# Antibody substitutions at an acidic cupin surface

This site on a cupin from Armatimonadota mixes acidic loops with small nonpolar side chains and exposed backbone. A binder must cover it without crowding the carboxylates or burying polar groups that lack partners.

Target sequence: MDAKAYCWTDVEEDSPIALLTRRKIQGEQILLANVRLTEGCHVALHQHVSEQMAILVTGHVRWTIGADGDPAQYQLEMRGGEVLHLPSLIWHGVDALADTHFIDVLSPPGAMGVDSQKS

Starting antibody Fv: VH: EVQLVESGGGLVQPGGSLRLSCAASGFSLNNSQIHWVRQAPGKGLEWVAYIATDGGLTYYADSVKGRFTISADTSKNTAYLQMNSLRAEDTAVYYCARVGFGGPETGGPDYYWGQGTLVTVSS VL: DIQMTQSPSSLSASVGDRVTITCRASQSIDSLLAWYQQKPGKAPKLLIYSANKLQSGVPSRFSGSRSGTDFTLTISSLQPEDFATYYCQQEHRFPFTFGQGTKVEIK

Here is the predicted structure of the unmutated complex.
């Protein structure tokens, strides 16, 4: 198990949903994803076991936090420079209100919410 | 089974109006993204409009902005395309499609298309 | 708007032939390109998403590739059910735009 350096442009890009591209680097305990959303991208409500740090590098989004139909559900807006901590299994979704660049950190590695959008 | 069924097409004079319906069954339009795509007879596909039902976001092709309005009534599980100030170049088969997103409620394929409804704009 | 220039507009081929269809985007769309197949009187059917990912239930003779803003759909060995019109569509930015279509006909 050696240290490995990456360049994002050498990492495979995929597009699990329209308006969204990502590149992933997976370690043993951490998944790092470089994600770009164009304006209007909608990631529907989902949950996952992995704890997530959503680092908003640039852009503008509106998060929906909480399960559908839950009276405690709420929304919050974020702009570049802000970070959202998503605990394990918290329901969340996001709308890109402008072109947006995230770096997402998930621990442990696992499926991201955008992967469930295709099934 | 998942289905999208378009209705409301027909013959209309230039300047007239029509409302197209896209009735969904087998999944909920809550948390859904619906597109309208049209195809003029013997021509290619043209994207027309989009709605994200749970975010309220709408987008339109330049050729229809200000004349067409996409909407959804989740209580009736139906999306709509209100078409005003119709022109001869709007003559096409109109498809509704659920493209690019699956929700927790559907469990099905991300891409469903209806069979289309014909709109003819002719004097 | 992002224009998708698709070529050729039509081609004739025999069963078993290798068929290649190309699309060029007028600006970067990353890998946000889909390929559709359409038969007369039917709605389009998704073949390829994310430039090179095969949709579930689509035969492996279909493949997609990307080089910069140039995208290619390849049918490695044409089958009788593959005679249809093919469209590319960019999904990078609204408005989503289609190529003009390529009709694949029996030789």
């Amino acid at each position: 198990m050696d240290a490995k350096a990456y360049c994002w442009t050498d990492v495979e890009e995929d597009s699990p949903i329209a308006l969204l591209t990502r590149r992933k680097i997976q370690g043993e305990q951490i998944l790092l994803a470089n994600v770009r959303l164009t304006e209007g991208c909608h990631v529907a409500l989902h949950q996952h076991v992995s704890e997530q740090m959503a680092i908003l590098v640039t852009g503008h989004v509106r998060w929906t936090i909480g399960a559908d139909g839950d009276p405690a559900q709420y929304q919050l807006e974020m702009r570049g420079g802000e970070v959202l901590h998503l605990p394990s299994l918290i329901w969340h979704g996001v709308d890109a209100l402008a072109d947006t660049h995230f770096i997402d950190v998930l621990s442990p590695p696992g499926a991201m919410g955008v992967d469930s959008q295709k099934s | 089974e998942v289905q999208l069924v378009e209705s409301g097409g027909g013959l209309v004079q230039p300047g007239g109006s029509l409302r197209l319906s896209c009735a969904a069954s087998g999944f909920s339009l809550n948390n859904s993204q619906i597109h309208w795509v049209r195809q003029a007879p013997g021509k290619g596909l043209e994207w027309v409009a989009y709605i994200a039902t749970d975010g309220g976001l709408t987008y339109y092709a330049d050729s229809v902005k200000g004349r067409f309005t996409i909407s959804a009534d989740t209580s009736k599980n139906t999306a709509y395309l209100q078409m005003n100030s119709l022109r001869a170049e709007d003559t096409a088969v109109y498809y509704c499609a659920r493209v690019g997103f699956g929700g927790p409620e559907t469990g099905g394929p991300d891409y469903y298309w209806g069979q289309g409804t014909l709109v003819t704009v002719s004097s | 708007d992002i224009q998708m220039t698709q070529s050729p507009s039509s081609l004739s081929a025999s069963v078993g032939d290798r068929v290649t269809i190309t699309c060029r985007a007028s600006q970067s769309i990353d890998s946000l390109l889909a390929w559709y197949q359409q038969k007369p009187g039917k709605a389009p059917k998704l073949l390829i998403y994310s430039a090179n990912k095969l949709q579930s239930g689509v035969p492996s003779r279909f493949s997609g590739s990307r080089s910069g803003t140039d995208f290619t759909l390849t049918i490695s060995s044409l089958q009788p059910e593959d005679f249809a019109t093919y469209y590319c569509q960019q999904e990078h930015r609204f408005p989503f735009t289609f190529g003009q279509g390529t009709k694949v006909e029996i030789k």

Binder residues are marked HC (heavy chain) or LC (light chain), and unmarked residues belong to the target. Numbering is sequential along each chain. Each mutant is compared with the parent, the best design so far. All structures and binding effects are computed estimates that would need experimental confirmation.

## HC Phe101Met + LC His92Lys

Under this pair of substitutions, predicted binding is better, and the mutant becomes the parent. In CDR-H3, HC Met101 keeps the phenylalanine's contact with Gln117 but leaves Ile17, while neighbouring HC Gly100 gains a backbone hydrogen bond with Ala18. LC Lys92 retains the backbone bond to Thr38. Its charge may suit the acidic surface, though no salt bridge appears.

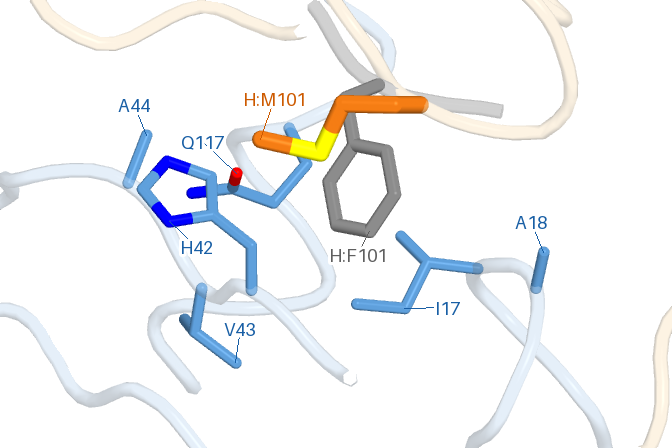
HC Phe101Met near Ile17, Ala18 and Gln117, with the old side chain gray, the new one orange and target residues blue. In every panel, a dashed line is a polar contact in that particular model; a bond that most other predictions lack is treated as absent in the text.

## HC Met101Tyr + HC Thr106Gly

Following these substitutions, modelled binding is essentially unaltered, so the parent stays. HC Tyr101 restores aromatic packing on Ile17 and adds a backbone bond with Lys118, while HC position 106 remains peripheral. The HC Gly100–Ala18 and HC Asn30–Asp68 hydrogen bonds disappear, so gains and losses may cancel.

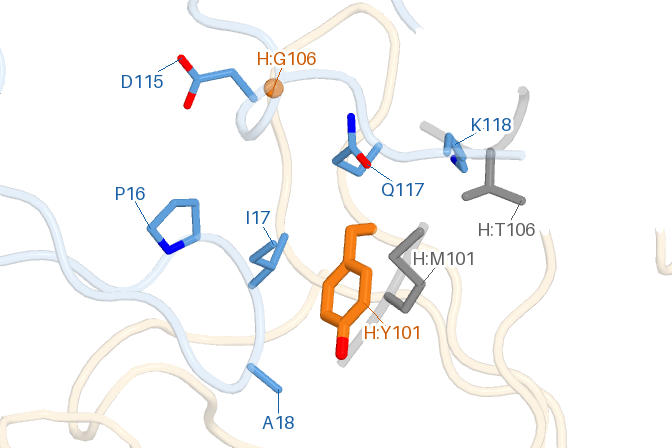
HC Met101Tyr + HC Thr106Gly near Ile17, Asp115 and Lys118, with the old binder laid onto the new pose.

## HC Gly100Arg + LC Leu32Pro

The prediction places this mutant above the parent, and both substitutions are kept. HC Arg100 trades the glycine's bond with Ala18 for packing on Pro16. In CDR-L1, LC Pro32 touches only Ser15 and Thr21, whereas leucine also covered Ala18 through Leu20. These contacts do not explain the gain, though added positive charge or a stiffer loop might.

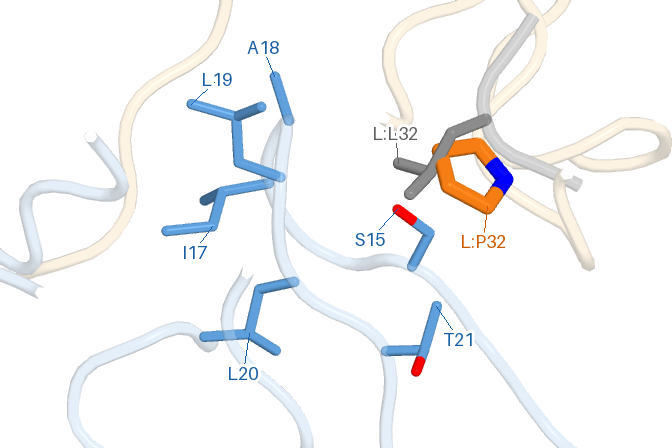
LC Leu32Pro beside Ser15 and the stretch from Ile17 to Thr21.

## HC Gln33Trp + HC Asp110Glu

This mutant shows poorer predicted binding and is dropped. HC Trp33 packs on Ile17 and His42 but lacks the glutamine's hydrogen bond to the His42 backbone. HC position 110 has no steady contact either way. Bonds from HC Tyr50 to Gly40 and HC Tyr59 to Glu39 also vanish, suggesting that the bulky indole disturbs its neighbours.

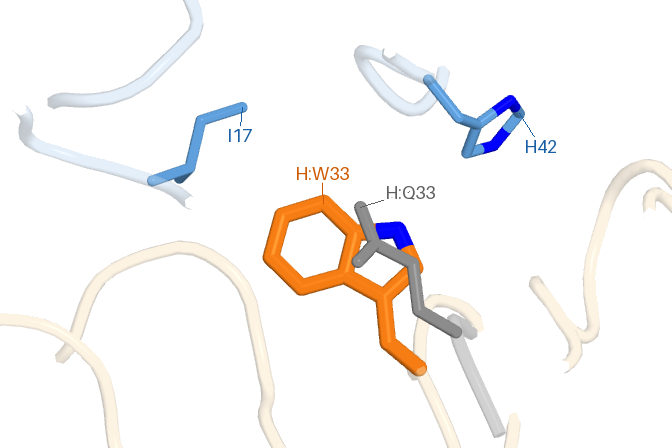
HC Gln33Trp beside Ile17 and His42.

## HC Ala52Arg + HC Gly103Phe

These substitutions make computed binding weaker and are not kept. HC Arg52 adds a hydrogen bond to His42 and a salt bridge with Asp95 to the alanine's simple packing. HC Phe103 moves its backbone bond from Gly113 to Gln117 and packs on Ser119. However, the pose shifts and CDR-H1 loses contacts with His42, Ala44 and Asp68, perhaps the price of fitting two large side chains.

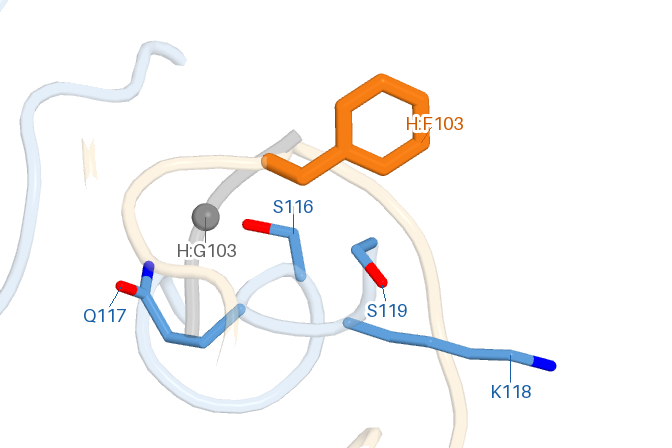
HC Gly103Phe near Ser116 to Ser119, with the old binder laid onto the new pose.

## HC Asn30Ser + HC Asp54Ser

Predicted binding after these substitutions is better than the parent's, and both carry forward. HC Ser30 preserves the hydrogen bond to Asp68. In CDR-H2, HC Asp54 only grazed His42, whereas HC Ser54 hydrogen-bonds to Asp95, and HC Leu57 moves from Asp95 to Leu97. Replacing a carboxylate with a hydroxyl beside a target acid plausibly helps, although neither substitution is tested alone.

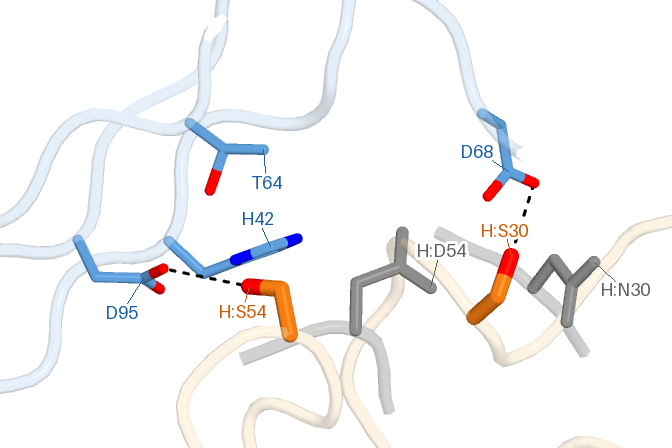
HC Asp54Ser + HC Asn30Ser with His42, Thr64, Asp68 and Asp95.

## HC Tyr59Ala + HC Gly103Glu

Under these substitutions, modelled binding is far worse, and the parent stands. HC Tyr59 hydrogen-bonds to Glu39 and lies against Glu39 and Gly40, neither of which alanine reaches. HC Glu103 loses the backbone bond that glycine makes with Ser116 in this parent, and brings a negative charge near Asp115. Either change could be costly.

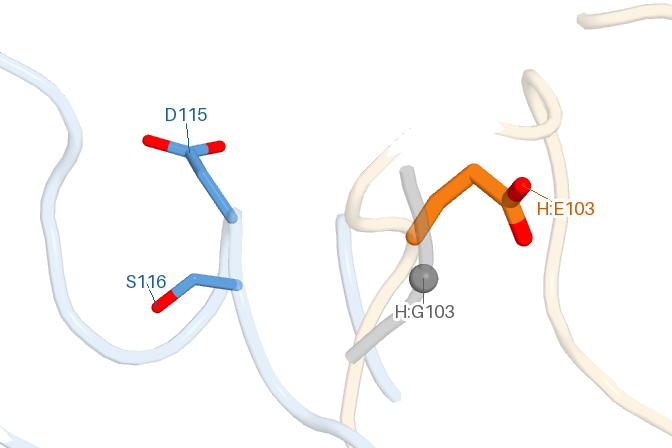
HC Gly103Glu near Asp115 and Ser116.

## HC Ser30Lys + HC Tyr59His

Following this pair, predicted binding is sharply reduced, and the mutant is discarded. HC Lys30 only brushes Asp68 despite its complementary charge, giving up the serine's hydrogen bond. HC His59 loses Glu39 and hardly meets Gly40, so this shorter ring apparently cannot stand in for tyrosine.

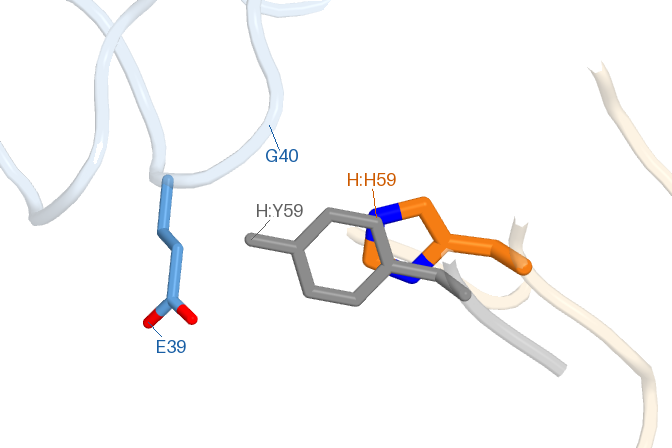
HC Tyr59His beside Glu39 and Gly40.

## HC Ser32Ala + HC Tyr50Phe

The calculation puts this mutant below the parent, which is retained. HC Ser32 had only a marginal contact with His42, and alanine has no steady one. Without the hydroxyl, HC Phe50 loses the hydrogen bond to the Gly40 backbone and most of its packing there. HC Tyr59 also leaves Glu39, suggesting that the two tyrosines support each other.

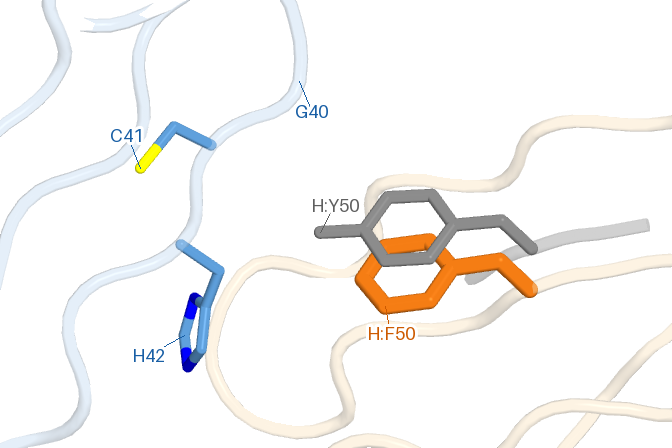
HC Tyr50Phe beside Gly40, Cys41 and His42.

## HC Tyr50Lys + LC Glu91Arg

This mutant shows much poorer predicted binding and is set aside. HC Lys50 still hydrogen-bonds to the Gly40 backbone but lacks the ring's packing, and HC Leu57 leaves Gly40 and Leu97. LC Arg91 keeps the glutamate's contacts with Ala18 and Leu19. Neither new charge finds a target acid, and holding them against uncharged residues may be expensive.

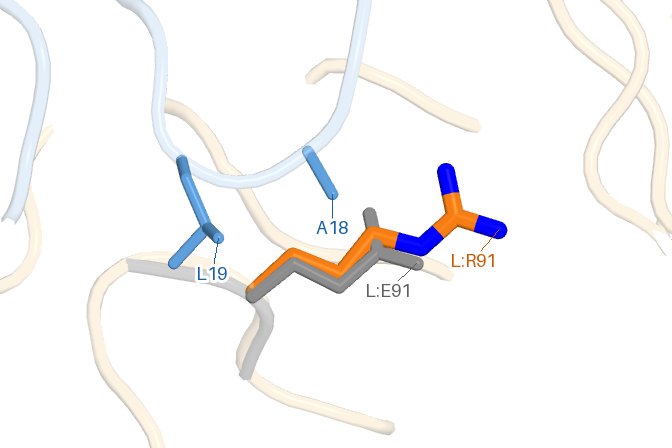
LC Glu91Arg beside Ala18 and Leu19.

## HC Tyr50Thr + LC Asp30His

These substitutions make modelled binding weaker, so the parent stays. LC His30 replaces a like-charge approach to Glu13 with a hydrogen bond, which looks favorable. HC Thr50, however, loses Gly40 entirely, and the HC Tyr59–Glu39 bond breaks. Those losses may mask a benefit from the histidine.

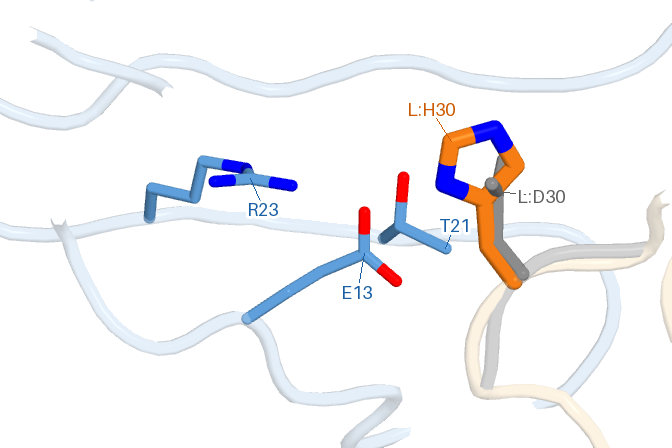
LC Asp30His near Glu13, Thr21 and Arg23.

## HC Asn31Gly + LC Arg93Gln

Predicted binding after this pair is far worse than the parent's, and neither is kept. HC Gly31 gains a backbone bond to His42 but surrenders the asparagine's packing on Ala44 and Leu45. In CDR-L3, neutral LC Gln93 loses the salt bridge with Asp99 and only skims Thr38, where arginine packed. Both losses could contribute.

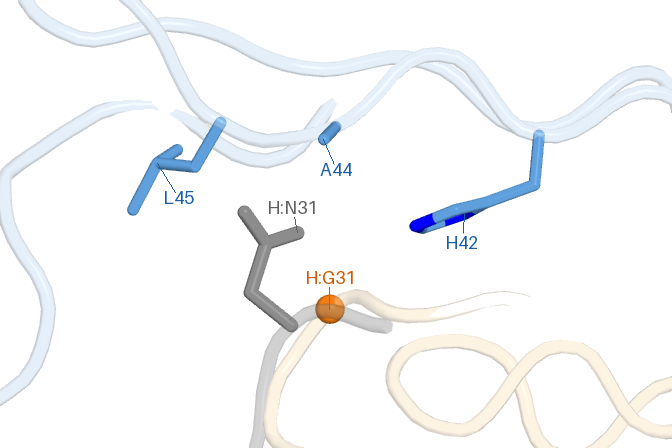
HC Asn31Gly beside His42, Ala44 and Leu45.

## HC Leu57Gln + HC Tyr59Asn

Under these substitutions, computed binding is much worse, and the parent remains. HC Gln57 exchanges the leucine's packing on Gly40 and Leu97 for contact with His42 and a hydrogen bond to Asp95, which HC Ser54 releases. HC Asn59 makes no steady contact, and the pose shifts. The amides appear to be poor replacements for the larger nonpolar surfaces.

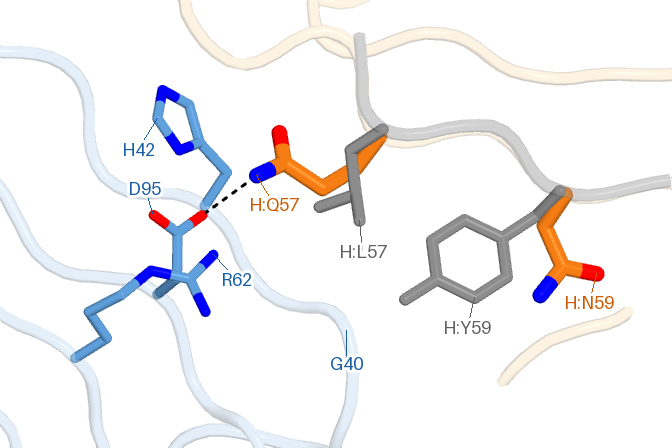
HC Leu57Gln + HC Tyr59Asn near Gly40, His42 and Asp95, with the old binder laid onto the new pose.

## HC Tyr50Leu + HC Leu57Gln

Following these substitutions, predicted binding is reduced, and the mutant is dropped. HC Leu50 neither bonds to Gly40 nor packs on it, while HC Gln57 sits loosely by Arg62 and Leu97. HC Tyr59 again loses Glu39. HC Gln33 picks up a bond to the Gly40 backbone, apparently without making up the difference.

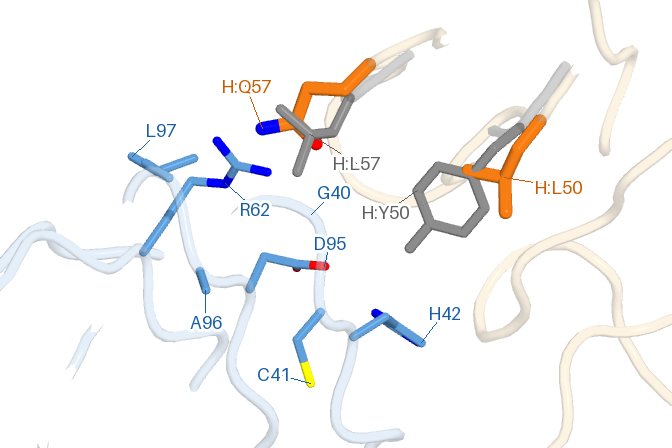
HC Leu57Gln + HC Tyr50Leu near Gly40, Arg62 and Leu97.

## HC Arg100Tyr + LC Pro32Asn

The model places this mutant below the parent, so it is not adopted. In this parent, HC Arg100 hydrogen-bonds to Ser15 and the backbone of Ser15 and Ile17. HC Tyr100 instead bonds and packs along Gln117 to Ser119. LC Asn32 bonds to Ser15 but loses the proline's packing on Ser15 and Thr21. The target's possibly flexible C-terminal tail may be a poorer anchor than the Ser15 loop.

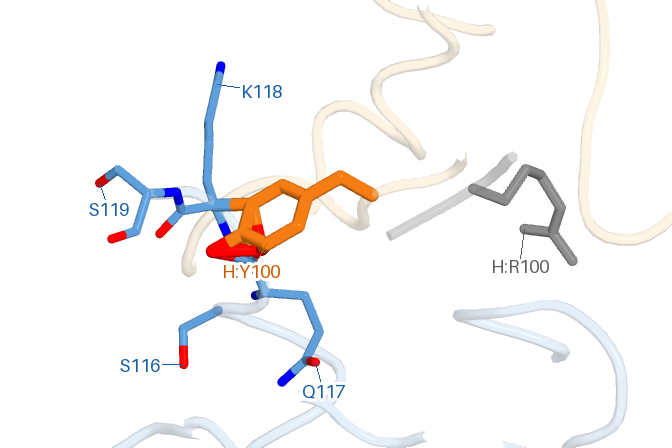
HC Arg100Tyr beside Ser116 to Ser119, with the old binder laid onto the new pose.

## The best design

The best design carries HC Asn30Ser + HC Asp54Ser + HC Gly100Arg + HC Phe101Met + LC Leu32Pro + LC His92Lys. It is predicted to bind far better than the starting Fv, with a confidently modelled interface.

Final sequence: VH: EVQLVESGGGLVQPGGSLRLSCAASGFSLSNSQIHWVRQAPGKGLEWVAYIATSGGLTYYADSVKGRFTISADTSKNTAYLQMNSLRAEDTAVYYCARVRMGGPETGGPDYYWGQGTLVTVSS VL: DIQMTQSPSSLSASVGDRVTITCRASQSIDSPLAWYQQKPGKAPKLLIYSANKLQSGVPSRFSGSRSGTDFTLTISSLQPEDFATYYCQQEKRFPFTFGQGTKVEIK

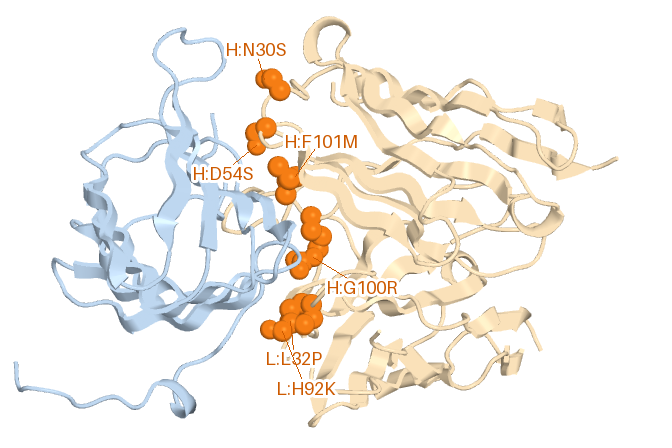
The final complex, with the target pale blue, the binder pale orange and side chains that differ from the start as orange spheres.

## What the predictions favor

Because substitutions come in pairs, individual preferences are inferences. The clearest is for tyrosines at HC 50 and HC 59, whose rings and hydroxyls engage Glu39 and Gly40. Every mutant replacing either has poorer predicted binding, with large drops in all those that replace HC Tyr59. Leucine at HC 57 adds nonpolar cover over Gly40 and Leu97.

The predictions favor small hydrogen-bond donors at HC 30 and HC 54 for Asp68 and Asp95, and asparagine at HC 31 against Ala44 and Leu45. Arginine suits LC 93 opposite Asp99 and HC 100 at the Ser15 loop, where LC Pro32 also packs. LC Phe94 and LC Phe96 cover Leu19, though neither is varied.

The predictions argue against bulk at HC 33 and HC 52, against replacing HC Gly103, and against adding positive charge simply because the target is acidic. A new contact is of little use when it displaces the established ones around it.